# Reading side-chain swaps in a nanobody against Rad50

The target is the DNA repair protein Rad50 from Arcobacteraceae: MNAKIKQLKDILEDDALLELDETIKEVSKNIKTEDDKEELQYLKDLKKYFEEVLVAISKDELEVEQAEDILAVLNEMQLEDDI

The starting nanobody, numbered sequentially along its chain: EVQLVESGGGLVQPGGSLRLSCAASGFTISSYFMYWVRQAPGKGLEWVSEIWPLINHKKYPQSVRGRFTISRDNAKNTLYLQMNSLRPEDTAVYYCAKPERPFSDNSDNVEGLVRGQGTLVTVSS

A model of the two together, with the target as the first chain:
Amino acid sequence: MNAKIKQLKDILEDDALLELDETIKEVSKNIKTEDDKEELQYLKDLKKYFEEVLVAISKDELEVEQAEDILAVLNEMQLEDDI
Amino acid sequence: EVQLVESGGGLVQPGGSLRLSCAASGFTISSYFMYWVRQAPGKGLEWVSEIWPLINHKKYPQSVRGRFTISRDNAKNTLYLQMNSLRPEDTAVYYCAKPERPFSDNSDNVEGLVRGQGTLVTVSS
């Protein structure tokens, strides 16, 4: 497995999905507005996206360039502290 | 400034094919769920294809599955819709569309999408 693909897989499984699940649980408990409902749906969409990336990795269908692009996006999200 | 400019529409006979293009500017199409949506005369908006950000996952409603193919060229920042085996009920204005946020999946709410001016596809004998 390419080093970038492995890095992405490890970050998604060991970090991003765990934090996302905790955030979804917290937001779900505190829905007050339509904006809260929209944010919850956004978080669920993001979770589904990360899960599909892991499926693509398991099928050897993810290219190195795609993994690098996803890693770059994840790094920007961590800098904004929005996962 | 975000711009989406559709082209490639026209008149085609039933069973024919067309390829639509959407030139995007002001954002990077590979970072968004991207859509083709259509509006038939007197009808509401209907999504007809979705391509996922950064990976090549694609989704279609049953009405076009097997006939329509969404694709993109990231170097040209351009989205495409290949339409095969066209039917009279495919007659509509076709729009290239994006959500406001990266990673938002609007397949259940196409009214909230940002759209271009559209390109008319007429399927008639």

Every structure here, and every verdict on whether binding rises, falls or holds steady, is computed rather than measured.

## Step 1: F103→I

Does F103→I, in the binder's CDR3 loop, weaken predicted binding?

Result: Yes, it does. F103 rests against the target's L46, Y49 and V73, whereas the isoleucine variant has no reliable pose. Isoleucine is also hydrophobic, so this patch probably prefers the reach and flat face of a ring. The starting sequence remains the working design.

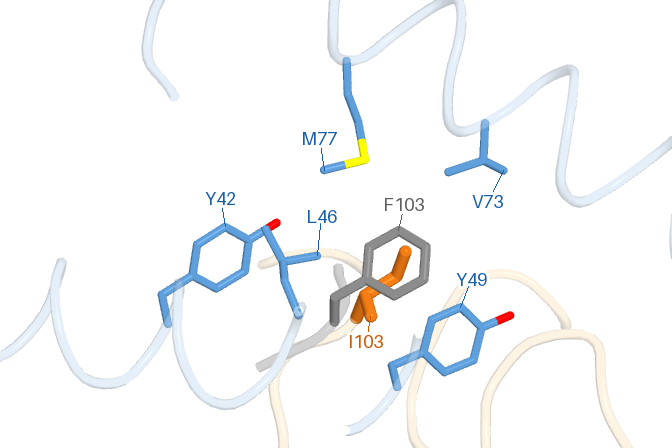
F103→I near target L46, Y49 and V73, with the old side chain gray, the new one orange and target residues blue. The close-ups each come from a single predicted structure, whose polar contacts are dashed; the description keeps to bonds found in a majority of the models.

## Step 2: L54→D and S104→T

Is the modelled effect of L54→D with S104→T enhancing, neutral or detrimental?

Result: Detrimental. In CDR2, L54 lies against target D69 and I70, while S104 in CDR3 only grazes target Y42 and D45. The variant cannot be placed with confidence. Putting an acid beside D69 may be the trouble, but the two swaps are not separated here.

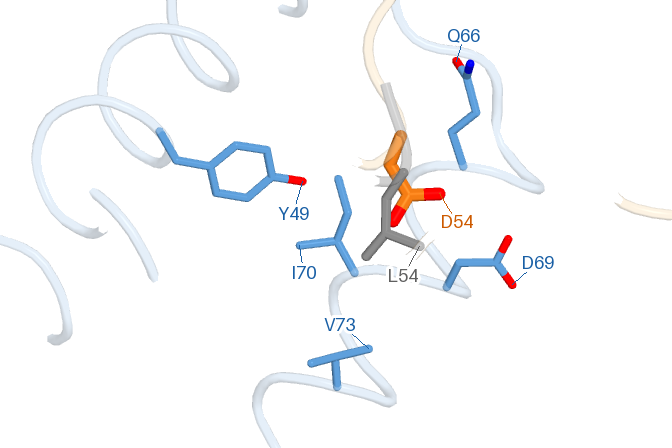
L54→D beside target Q66, D69 and I70.

## Step 3: W52→Q and R101→G

Is the variant with W52→Q and R101→G predicted to bind more strongly or more weakly than the working design?

Result: Far more weakly. W52 in CDR2 covers target K48, Y49 and E52. R101 in CDR3 forms a salt bridge with target E39 and leans on Y42. With a broad ring and a positive charge removed together, no dependable pose emerges, and either loss could be responsible.

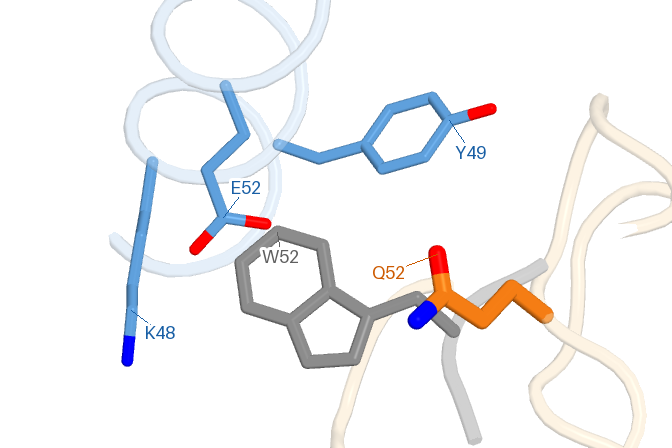
W52→Q beside target K48, Y49 and E52.

## Step 4: F103→V

Would you expect F103→V to loosen the binder's hold?

Result: Yes, the predicted hold loosens. Valine replaces the ring that meets target L46, Y49 and V73, and the binder's placement becomes uncertain. Like isoleucine, valine branches close to the backbone and probably cannot span this patch.

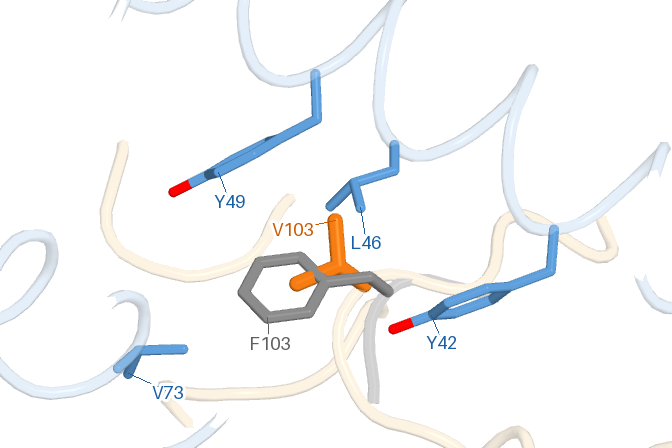
F103→V near target L46, Y49 and V73.

## Step 5: S31→H and S104→R

Do S31→H and S104→R together weaken computed binding?

Result: No, they strengthen it. S31 in CDR1 has no lasting contact, but histidine reaches target V73. Where S104 only brushes the surface, arginine forms salt bridges with target E38 and D45 and lies along Q41 and Y42. A long, positive side chain seems well suited to this acidic helix, though either swap could supply the gain. Both enter the working design.

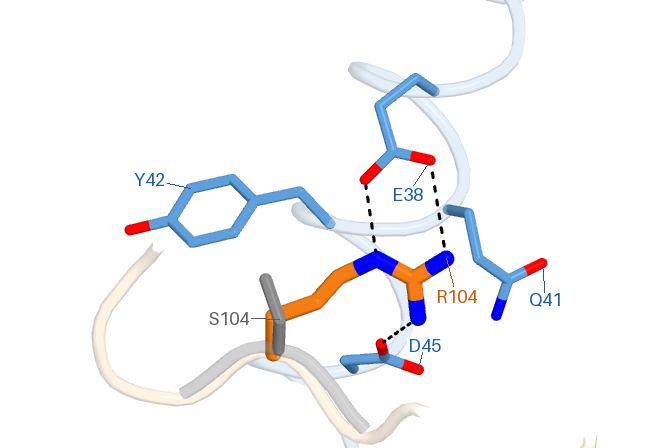
S104→R beside target E38, Q41, Y42 and D45.

## Step 6: L54→Y and F103→S

How would you classify L54→Y with F103→S for predicted affinity: enhancing, neutral or detrimental?

Result: Strongly detrimental. In the working design, L54 touches target D69, I70 and V73, and F103 touches L46, Y49, V73 and M77. The variant yields no trustworthy pose. Tyrosine may crowd its site, and serine may leave the hydrophobic patch uncovered, but their shares are unknown.

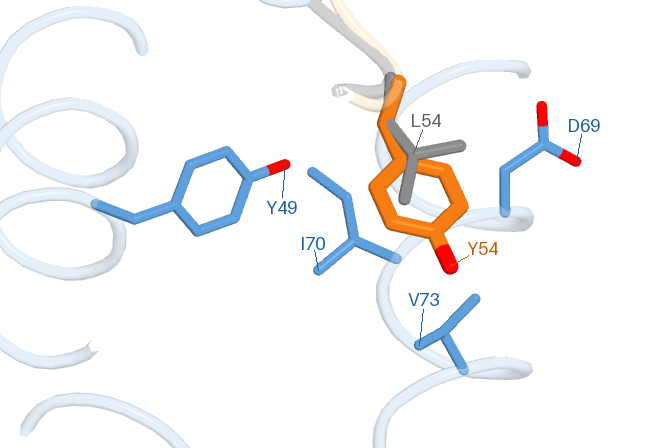
L54→Y, laid onto the earlier design's pose, near target D69, I70 and V73.

## Step 7: W52→V

Does W52→V make a stronger or weaker predicted binder than the working design?

Result: A much weaker one. Tryptophan contacts target K48, Y49 and E52, and with valine the model finds no convincing placement. In this particular sequence, the smaller side chain apparently cannot make up for the ring's packing.

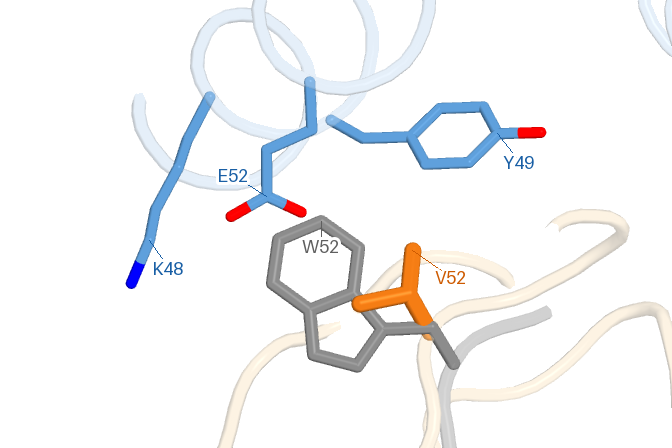
W52→V near target K48, Y49 and E52.

## Step 8: R101→K and R104→S

Would you expect R101→K with R104→S to loosen the binder's grip?

Result: Yes, the modelled grip loosens. Lysine still rests on target Y42 but lacks arginine's salt bridge to E39. Serine at 104 gives up the bridges to target E38 and D45 and only skims Y42 and D45. The lost charge pairs plausibly explain the decline, and a positive side chain at 101 does not guarantee a bridge.

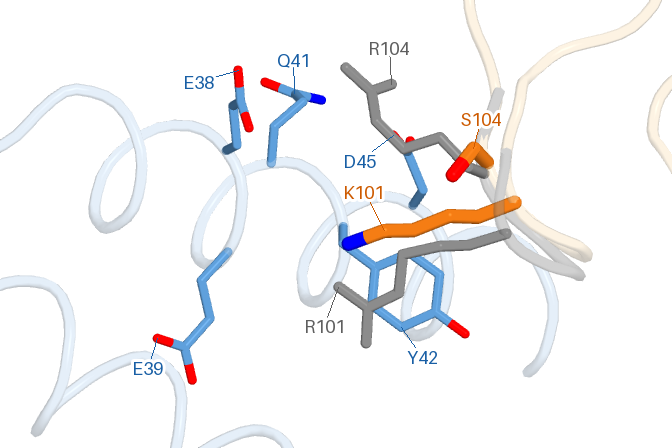
R101→K and R104→S facing target E38, E39, Y42 and D45.

## Step 9: R101→V and R104→S

Does pairing R101→V with R104→S weaken predicted binding?

Result: Yes, greatly. The same salt bridges disappear, and valine also loses the contact with target Y42. Binder H57 newly touches target E52, without rescuing the design. This variant differs from the previous one only at 101, suggesting that lysine's length or charge retains something useful that valine lacks.

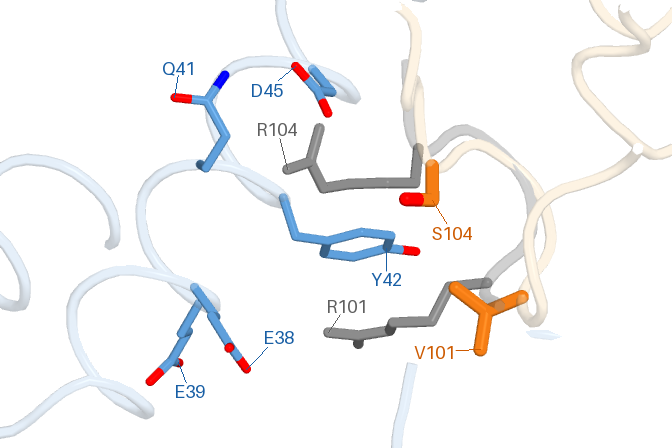
R101→V and R104→S facing target E38, E39, Y42 and D45.

## Step 10: I29→F

Is I29→F, in CDR1, enhancing, neutral or detrimental to computed affinity?

Result: Enhancing. Neither side chain makes steady contact with the target, although binder L54 gains a backbone hydrogen bond to target Q66. The ring might adjust how the binder's loops settle, but direct contacts do not explain the gain. F29 is carried forward.

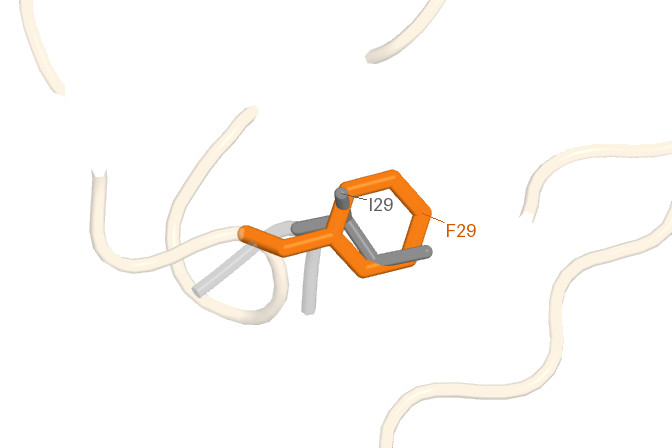
I29→F, with no target residue close enough to draw.

## Step 11: W52→V with F29 in place

Is the W52→V variant predicted to be stronger or weaker than the current working design?

Result: Stronger. Valine keeps contact with target Y49 and E52 and lets go of K48. Binder I55 trades target Y49 for E52 and gains a backbone hydrogen bond to Q66, while binder H57 reaches target A56. Binder K59 no longer sits near the like charge of target K48, and binder R104 leaves target Q41.

The same swap is very costly in step 7, and the only sequence difference is at 29. F29 may allow CDR2 to reseat around a smaller side chain. V52 joins the working design.

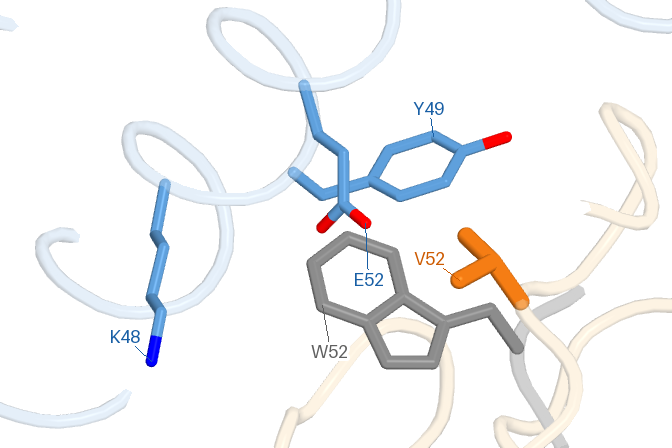
W52→V alongside target K48, Y49 and E52.

## Step 12: D105→H

Would you expect D105→H, in CDR3, to loosen the hold?

Result: No, the predicted hold is about unchanged. D105 forms a salt bridge with target K48 but sits near the negative E52, whereas histidine merely brushes target D45. Losing an attraction and a repulsion together may roughly cancel. Elsewhere, binder R104 gains contact with target Y42, while binder H57 loses packing against target E61 and binder R101 loses a bridge to target E38. The swap is not kept.

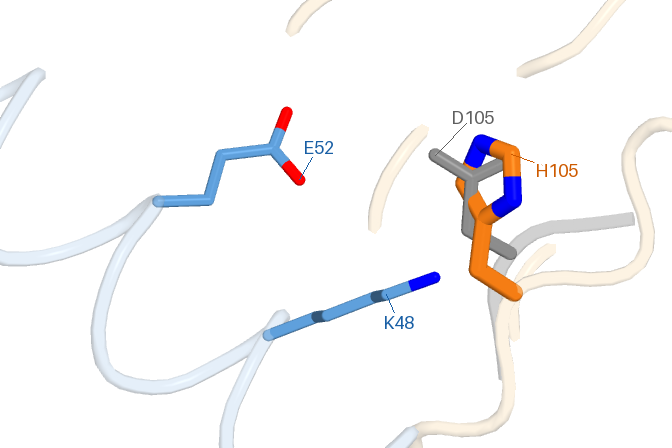
D105→H near target K48 and E52.

## Step 13: H57→T and D105→E

Do H57→T and D105→E weaken modelled binding?

Result: No, they strengthen it. H57 in CDR2 touches target A56 and hydrogen-bonds to E61, while threonine has no steady partner. Glutamate at 105 keeps both the bridge to target K48 and the like-charge neighbor E52. Its extra length might ease the bridge's geometry, but the contacts neither explain the gain nor single out one swap. Both are carried forward.

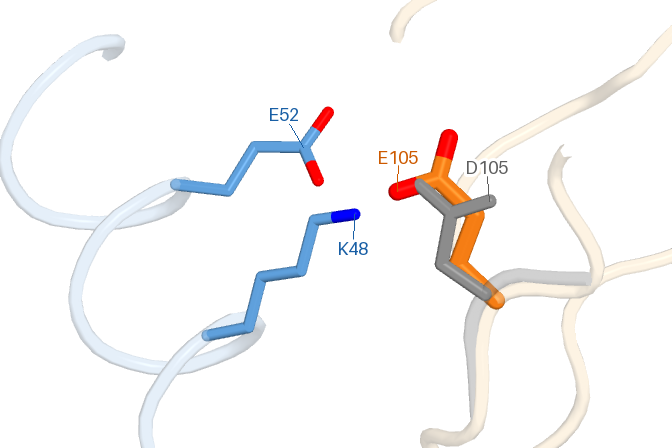
D105→E near target K48 and E52.

## Step 14: R101→G and R104→S

Would you class R101→G with R104→S as enhancing, neutral or detrimental to predicted affinity?

Result: Detrimental. R101 here bridges to target E38 and E39, and R104 to E38 and D45. Glycine makes no lasting contact, and serine offers only packing and a hydrogen bond to D45. Binder P102 also loses its backbone hydrogen bond to target Y42. The acidic helix again seems to favor positive partners.

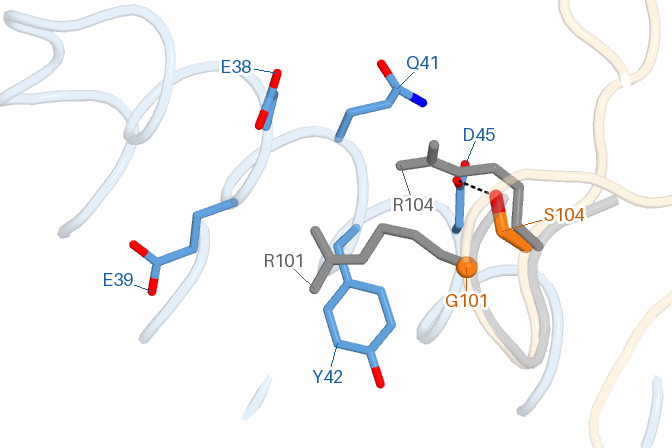
R101→G and R104→S facing target E38, E39, Y42 and D45.

## Step 15: L54→D

Does L54→D alone give a stronger or weaker computed binder than the working design?

Result: A far weaker one. Aspartate keeps the backbone hydrogen bond to target Q66 and still touches D69 and I70, but it sets a negative charge beside D69. Binder I55 loses its contact with target L62 and its bond to Q66, and binder V52 leaves target E52. New contacts, including a hydrogen bond from binder H31 to target D69, do not compensate. Repulsion and the cost of shielding a charge from water are likely causes.

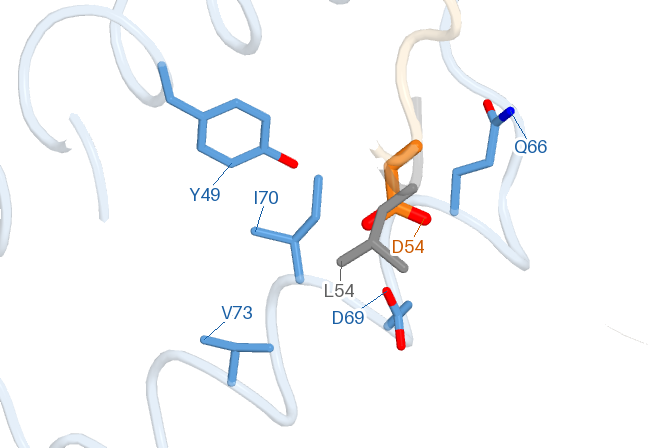
L54→D among target Q66, D69, I70 and V73.

## Step 16: V52→N and R104→S

Would you expect V52→N with R104→S to loosen the binder's hold?

Result: Yes, the predicted hold loosens sharply. The swaps put a polar amide where valine meets target Y49 and E52, and remove the arginine that pairs with target E38 and D45. No reliable pose results, and the blame cannot be divided.

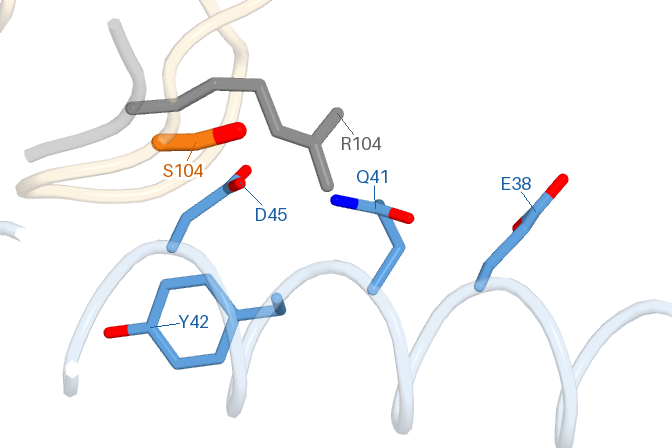
R104→S beside target E38, Y42 and D45.

## The best design and what the predictions favor

The best design comes from step 13 and carries I29→F, S31→H, W52→V, H57→T, S104→R and D105→E. It ranks far above the start, with a confidently predicted interface.

Its sequence: EVQLVESGGGLVQPGGSLRLSCAASGFTFSHYFMYWVRQAPGKGLEWVSEIVPLINTKKYPQSVRGRFTISRDNAKNTLYLQMNSLRPEDTAVYYCAKPERPFRENSDNVEGLVRGQGTLVTVSS

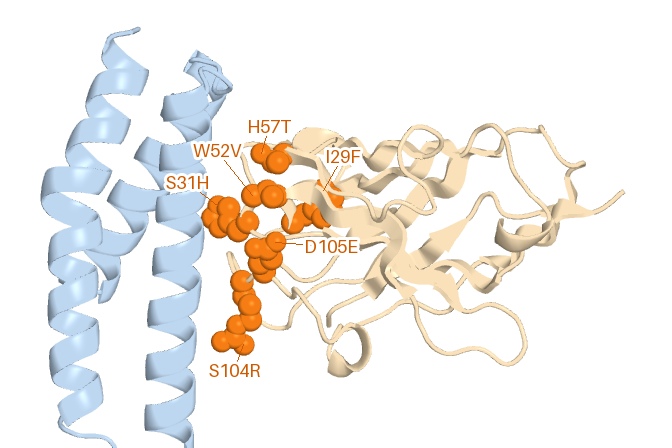
The whole final complex, with the target pale blue, the binder pale orange and side chains that differ from the start as orange spheres.

The predictions favor a hydrophobic center flanked by matched charges. Binder F103 covers target L46, Y49, V73 and M77, and smaller branched side chains fare worse there. Binder L54 suits the surface at target D69 and I70, where an acid is best avoided. Binder F33, P53 and I55 extend the packing across target Y49, V53 and L62, though none is varied here.

Facing target E38, E39 and D45, the predictions favor arginines at binder positions 101 and 104. Every variant that removes one ranks lower, although always with a second swap present. Binder E105 pairs with target K48, but position 105 appears more tolerant.

At binder position 52, the favored size depends on context: tryptophan beats valine alongside I29, and valine beats tryptophan alongside F29. The predictions therefore favor keeping V52 and F29 together, even though F29 makes no steady contact with the target.